# A helical minibinder against a plasmid stabilization protein

The surface covered by this binder, on a plasmid stabilization system protein from Methanobrevibacter cuticularis, centres on β-strands bearing both basic and hydrophobic side chains. A loop and a helix flank the strands, and the target's C-terminal segment adds further nonpolar surface.

Target sequence: MLINLKKDISFKIKVYPQVDKFLKRLSKKDPLNLKQVMGSIREIEKEPYKYGFIQGSVKARKKRKGDYRIIYMVDDSTNPPEILIFQAEHRKKVYKNIEDLL

Starting binder, 68 residues in three helices: DEDDREDAKSVAQNVYDNIKEKLEEARAAGDKARQREILELARELAEILRKGPNMDKLLDIFQRLFEQ

The two are predicted to dock like this:
């Protein structure tokens, strides 16, 4: 289920559930960083093609704002066209060894 | 680029976490067809990780997990 983040512009923003949970957590615990992340999403909404692809990707674009990264794609096949926000995370977040998870 | 490698690891972790949650939900619902679909996605994730992270394939799993 994709969460629709409504805006009054030409592209429809959809966030994945992890992004929705992340934004809600920031709204409660860290409103300054929420403002930074929301501002970054608004910049993507205004210029969705401005930010480059992740190396080796033909779909995934990355926007960096400070220590936060937003990974998204643009889906032009829909009407209105959509911006799918897959991830918004702090760069310093520690990740487990992926082999250990599987 | 080192940042892009870290991004792929981050997305893979999120895909793994979501597969785990969706599988638990399908098990709690007794939805065996859904369980099989999710387990297939888990197998695909393991293959991607063995061959080296591929962002486009990771995002494909993500989309399939939430849309069907």
């Amino acid at each position: 289920m994709l969460i629709n983040l409504k805006k009054d512009i030409s592209f429809k923003i959809k966030v994945y559930p992890q992004v929705d949970k992340f934004l809600k957590r920031l709204s409660k615990k860290d409103p300054l960083n929420l403002k930074q992340v929301m501002g970054s999403i608004r910049e993507i909404e205004k210029e969705p093609y401005k930010y480059g692809f992740i190396q080796g990707s033909v779909k995934a674009r990355k926007k960096r704002k400070g220590d936060y990264r937003i990974i998204y794609m643009v889906d032009d096949s829909t009407n209105p066209p959509e911006i799918l926000i897959f991830q918004a995370e702090h760069r310093k977040k520690v990740y487990k060894n992926i082999e250990d998870l599987l | 680029d080192e940042d892009d490698r870290e991004d792929a690891k981050s997305v893979a972790q999120n895909v793994y976490d979501n597969i785990k949650e969706k599988l638990e939900e399908a098990r709690a619902a007794g939805d065996k067809a859904r369980q099989r679909e999710i387990l297939e996605l888990a197998r695909e994730l393991a293959e991607i990780l063995r061959k080296g992270p591929n962002m486009d394939k990771l995002l494909d799993i993500f989309q399939r997990l939430f849309e069907q």

All structures and effects on binding described here come from computation, not experiment. Each design is compared with the incumbent, the best design so far. Mutated residues belong to the binder, and the partners they contact belong to the target.

## Gln13→Arg, Tyr16→Ser, Gln63→Leu and Phe66→Leu

Together these mutations are predicted to diminish binding. Arg13 and Leu63 reach additional partners, and Leu66 still packs against target Tyr16 and Pro17. However, Ser16 scarcely reaches Leu101, and binder Leu49 loses Leu102. Poorer coverage of the target's C-terminus may outweigh the gains.

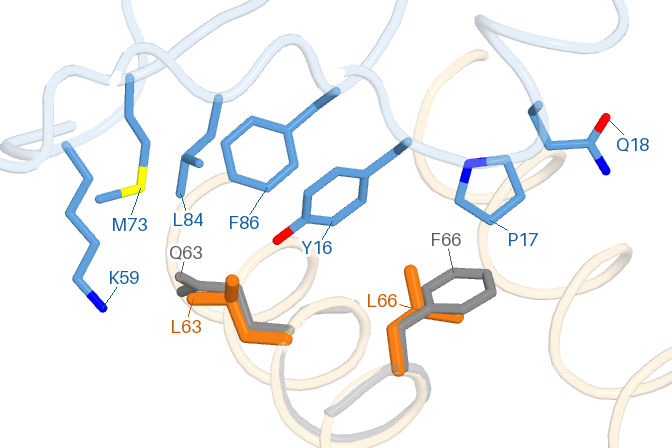
Gln63→Leu and Phe66→Leu near target Tyr16, Pro17 and Phe86, with old side chains gray, new ones orange and target residues blue. The close-ups each come from a single predicted structure, whose polar contacts are dashed; the description keeps to bonds found in a majority of the models.

## Phe62→Met

This mutation in helix 3 presumably makes the binder superior to the incumbent, and is carried forward. Both side chains pack against target Tyr16 and Phe86, so the contacts do not explain the gain. Flexible methionine may fit these rings more comfortably.

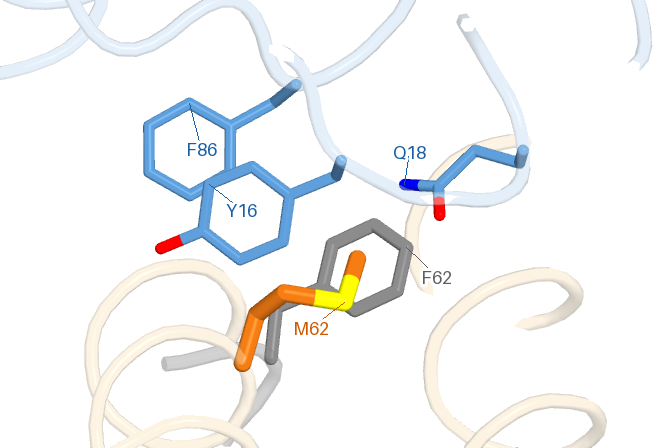
Phe62→Met beside target Tyr16 and Phe86.

## Glu6→Thr, Ala46→Val and Asp56→Ser

The predicted consequence is weakened binding. Asp56, in helix 3, hydrogen-bonds to target Ser57 and the backbone of Val58 and Lys59, whereas Ser56 makes only a backbone bond to Gly56. Binder Asp4 also loses its salt bridge to Lys62. Val46 packing against Leu102 and light contacts from Thr6 apparently cannot compensate.

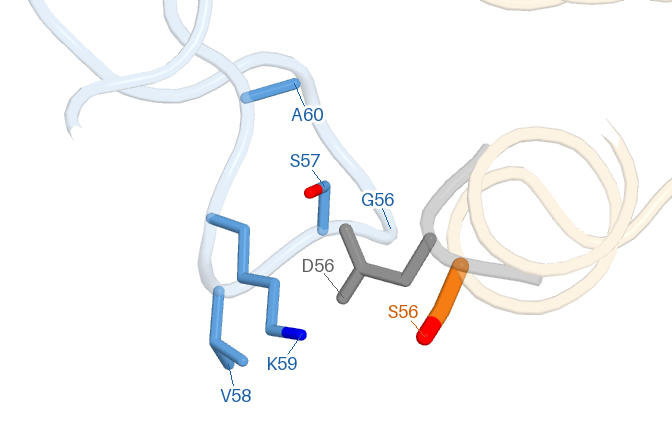
Asp56→Ser at the target loop from Gly56 to Ala60.

## Leu49→Ile

Modelled binding is essentially unaffected, and the incumbent stays. From helix 2, isoleucine keeps leucine's contacts with Ile98 and Leu102 and adds Leu101. This hydrophobic patch seems to accept either isomer.

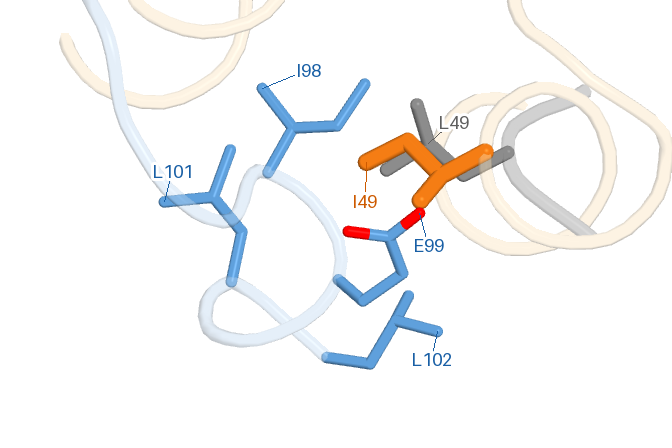
Leu49→Ile beside target Ile98, Leu101 and Leu102.

## Gln63→Tyr

Tyrosine here presumably makes the binder inferior to the incumbent. Glutamine packs against both Leu84 and Phe86 on the target's strands, but tyrosine retains only Leu84. The rigid ring may be too bulky to settle against Phe86.

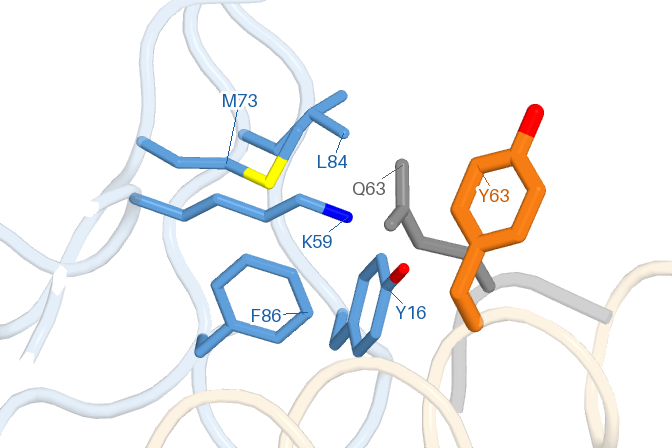
Gln63→Tyr near target Leu84 and Phe86.

## Lys9→Arg, Ser10→Thr, Tyr16→Asn and Asp56→Asn

The computed consequence is greatly weakened binding. Arg9 and Asn16 keep their partners, but Thr10 trades a hydrogen bond to Gln87 for packing. Asn56 holds Ser57 yet loses the backbone bonds to Val58 and Lys59. A carboxylate can accept hydrogen bonds from backbone NH groups on both oxygens, which a neutral amide cannot, and this may explain part of the loss.

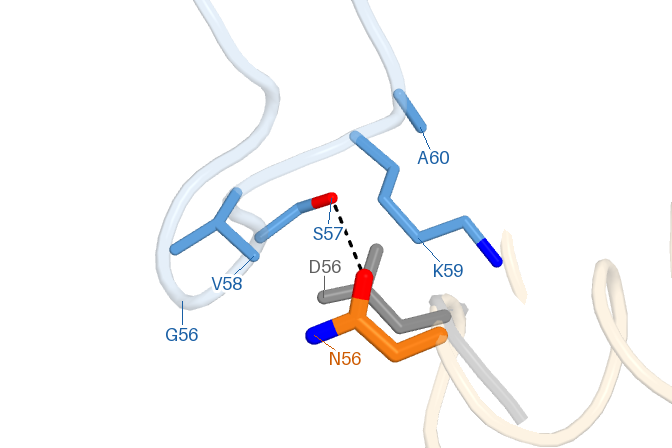
Asp56→Asn beside target Ser57, Val58 and Lys59.

## Glu6→Pro, Lys9→Leu, Gln13→Glu and Asn18→Arg

These helix 1 mutations are expected to diminish binding. Leu9 keeps Ile98, and Glu13 shifts from Lys96 to Tyr95. Arg18 gives up a hydrogen bond to target Gln18 and brings positive charge near Lys21, while binder Asp3 loses Arg64. Charge repulsion and strain from a helical proline are both plausible causes.

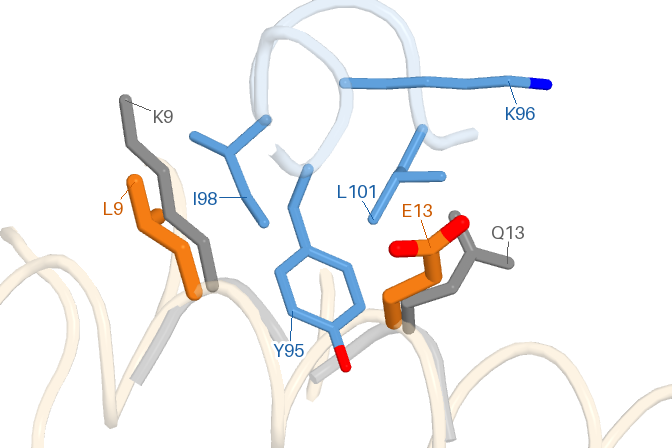
Gln13→Glu and Lys9→Leu near target Tyr95, Lys96 and Ile98.

## Asp1→Ser

This design is predicted to be on par with the incumbent and is not kept. Either residue merely brushes target Gln55, suggesting that the binder's first side chain matters little.

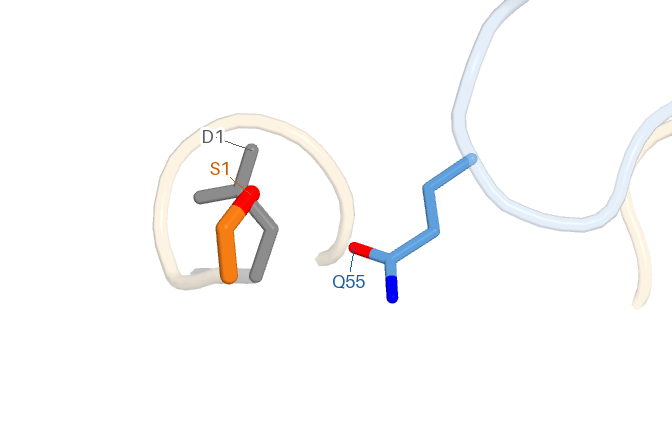
Asp1→Ser beside target Gln55.

## Asp7→Ala

The modelled consequence is preserved binding, so the incumbent remains. Alanine forfeits salt bridges to Lys62 and Arg69, but binder Asp3, a helical turn away, takes over both while releasing Arg64. One carboxylate apparently substitutes for the other.

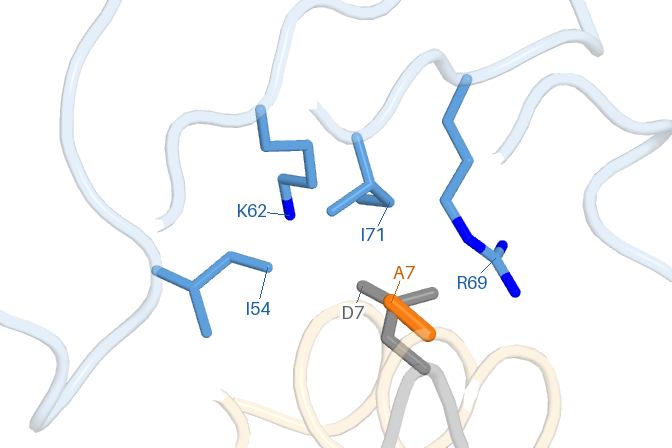
Asp7→Ala near target Lys62, Arg69 and Ile71.

## Asp1→Leu, Asp7→Asn, Lys9→Met and Asp56→Ser

Predicted binding is sharply diminished. No reliable complex emerges, so the new contacts are unknown. Three acidic groups disappear opposite a basic surface, including the one that grips the target loop, but the loss cannot be assigned to any single mutation.

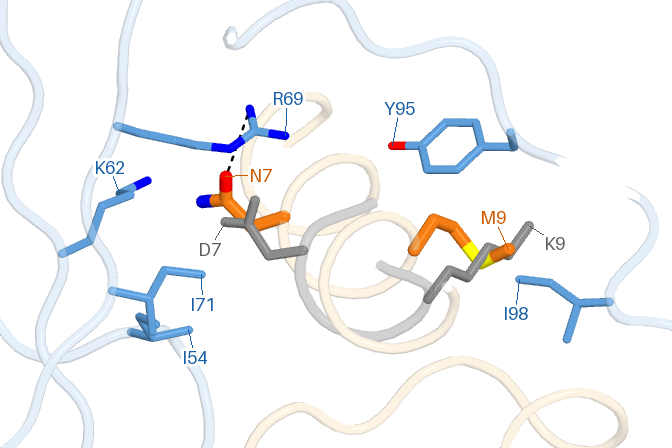
Asp7→Asn and Lys9→Met, with target Lys62, Arg69 and Ile98.

## Asp7→Ala, Asn18→Ser and Leu49→Ile

This combination is predicted to be superior and becomes the incumbent. Ala7 packs against Arg69 and Ile71, Asp3 again takes over the salt bridges, and binder Ser10 gains a backbone bond to Gln87. Ile49 adds Glu99, while Ser18 only grazes target Gln18. Since Ala7 and Ile49 are each neutral alone, the gain may come from Ser18 or from the mutations acting together.

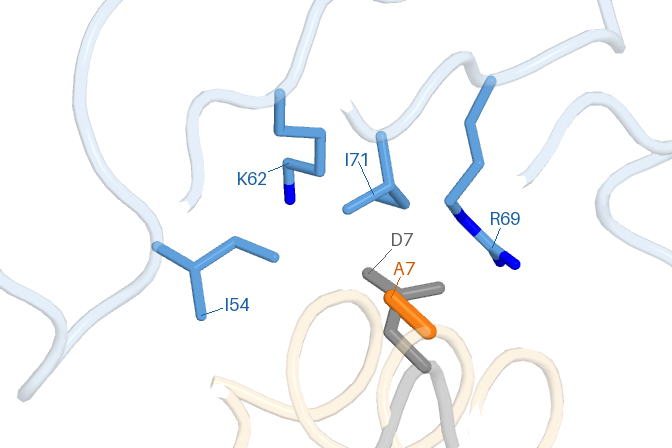
Asp7→Ala among target Lys62, Arg69 and Ile71.

## Asp3→Glu, Leu45→Tyr and Pro53→Leu

The expected consequence is preserved binding, and none is kept. Glu3 bridges Arg64 and Arg69 where aspartate bridges Lys62, Arg69 and Arg91, suggesting that the basic cluster accommodates either acid. Tyr45 only skims Leu101, and Leu53 has no lasting partner.

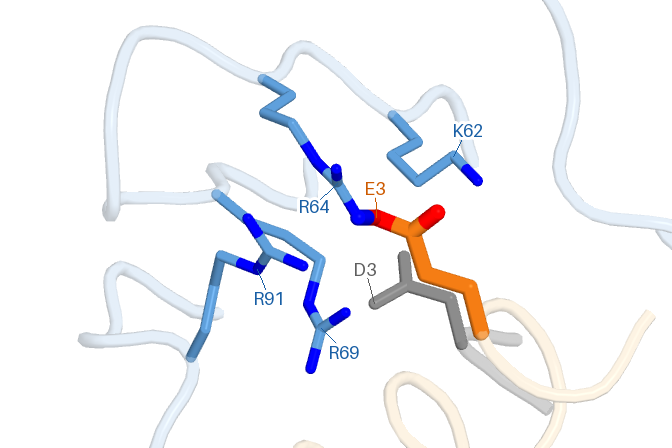
Asp3→Glu among target Lys62, Arg64, Arg69 and Arg91.

## Ser10→Tyr, Asn14→Met and Ile49→Val

These mutations greatly diminish predicted binding. Ser10 and Asn14 hydrogen-bond to the strand carrying Phe86, Gln87 and Glu89, whereas their replacements offer only packing. Binder Val11 loses Ile71, as if bulk were lifting helix 1 away. The shorter Val49 also gives up most of isoleucine's contact with the target's C-terminus.

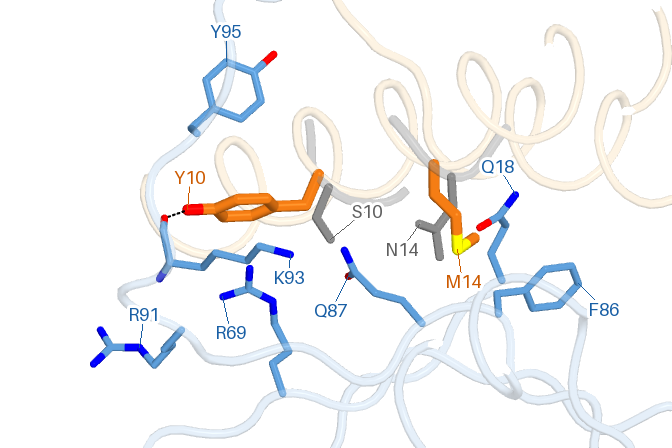
Ser10→Tyr and Asn14→Met near target Phe86, Gln87 and Tyr95.

## Asp4→Met, Asp56→Trp and Met62→Thr

This design is predicted to be far inferior to the incumbent, and its placement on the target is uncertain. It removes Asp4, which binds Lys62 and the Gln55 backbone, along with Asp56 and the methionine that covers target Tyr16 and Phe86. Any of these could contribute.

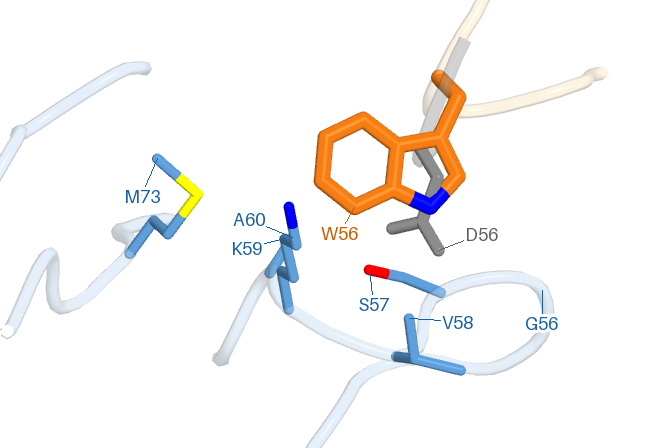
Asp56→Trp at the target loop from Gly56 to Ala60.

## Asp1→Ser, Tyr16→Lys, Pro53→Leu and Gln63→Leu

The computed consequence is strengthened binding, and all four are carried forward. Lys16 preserves packing against Leu101 and adds hydrogen bonds to the backbone of Asp100, Leu101 and Leu102, whose oxygens suit an ammonium group. Leu63 covers Met73 as well as Phe86. Ser1 keeps a backbone bond to Gln55, and Leu53 makes no stable contact. Lys16 and Leu63 are the likelier contributors, although neither is tested alone and Leu63 also appears in an earlier, weaker design.

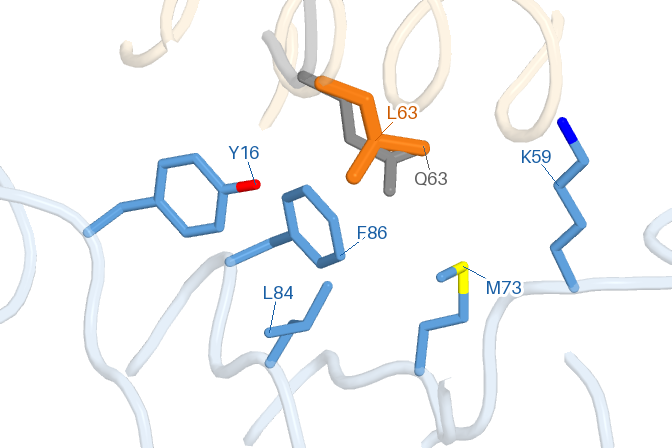
Gln63→Leu beside target Met73 and Phe86.

## Lys16→Arg, Glu21→Tyr, Asp56→Ser and Phe66→Met

Binding is predicted to be severely diminished, with no dependable model of the complex. The mutations remove Asp56 and the salt bridge from Glu21 to target Lys21, and alter the contacts available to the target's C-terminus and Pro17. Every design lacking Asp56 fares worse, though always with other mutations present.

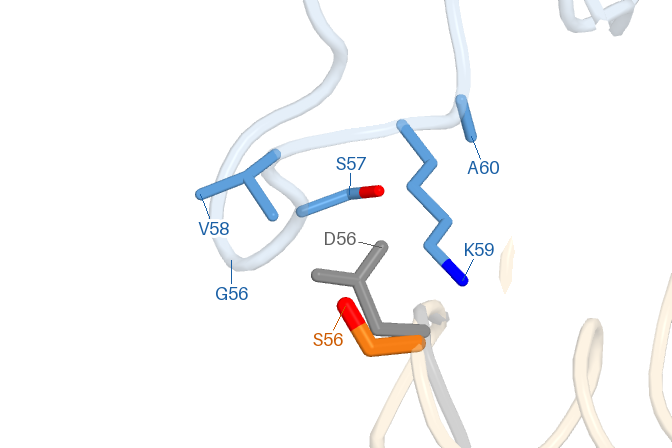
Asp56→Ser near target Ser57, Val58 and Lys59.

## The resulting binder

The best design carries Asp1→Ser, Asp7→Ala, Tyr16→Lys, Asn18→Ser, Leu49→Ile, Pro53→Leu, Phe62→Met and Gln63→Leu. Its interface is modelled with confidence, and it is predicted to bind far better than the starting design.

Its sequence: SEDDREAAKSVAQNVKDSIKEKLEEARAAGDKARQREILELARELAEIIRKGLNMDKLLDIMLRLFEQ

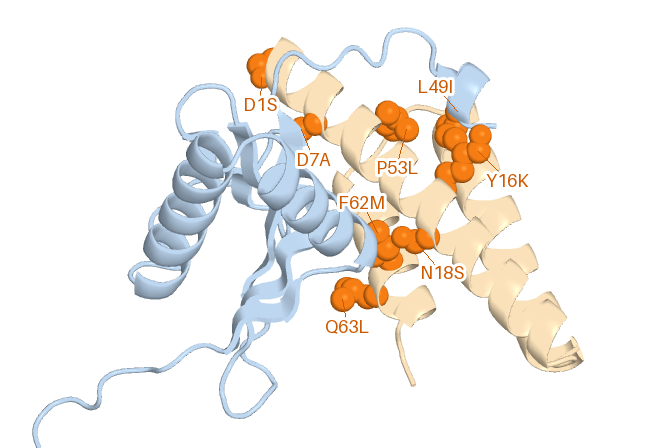
The whole final complex, with the target pale blue, the binder pale orange and side chains that differ from the start shown as orange spheres.

## What this target wants

The predictions favor aspartate at binder position 56 to grip the target's Ser57–Lys59 loop, and acids at positions 3 and 4 facing the basic cluster around Lys62 and Arg69. With these present, alanine suffices at position 7. Small hydrogen-bonding residues, Ser10 and Asn14, suit the strand at Phe86 and Gln87, and Glu21 complements target Lys21.

The favored hydrophobic contacts come from binder Met62 and Leu63 around target Phe86, with Phe66 over target Tyr16 and Pro17. The target's C-terminus suits leucine or isoleucine at position 49 and lysine at position 16.

The models argue against tyrosine at position 63. More tentatively, because the evidence comes from combined mutations, they disfavor replacing Asp56, enlarging positions 10 and 14, shortening positions 16 and 49, or placing positive charge near target Lys21.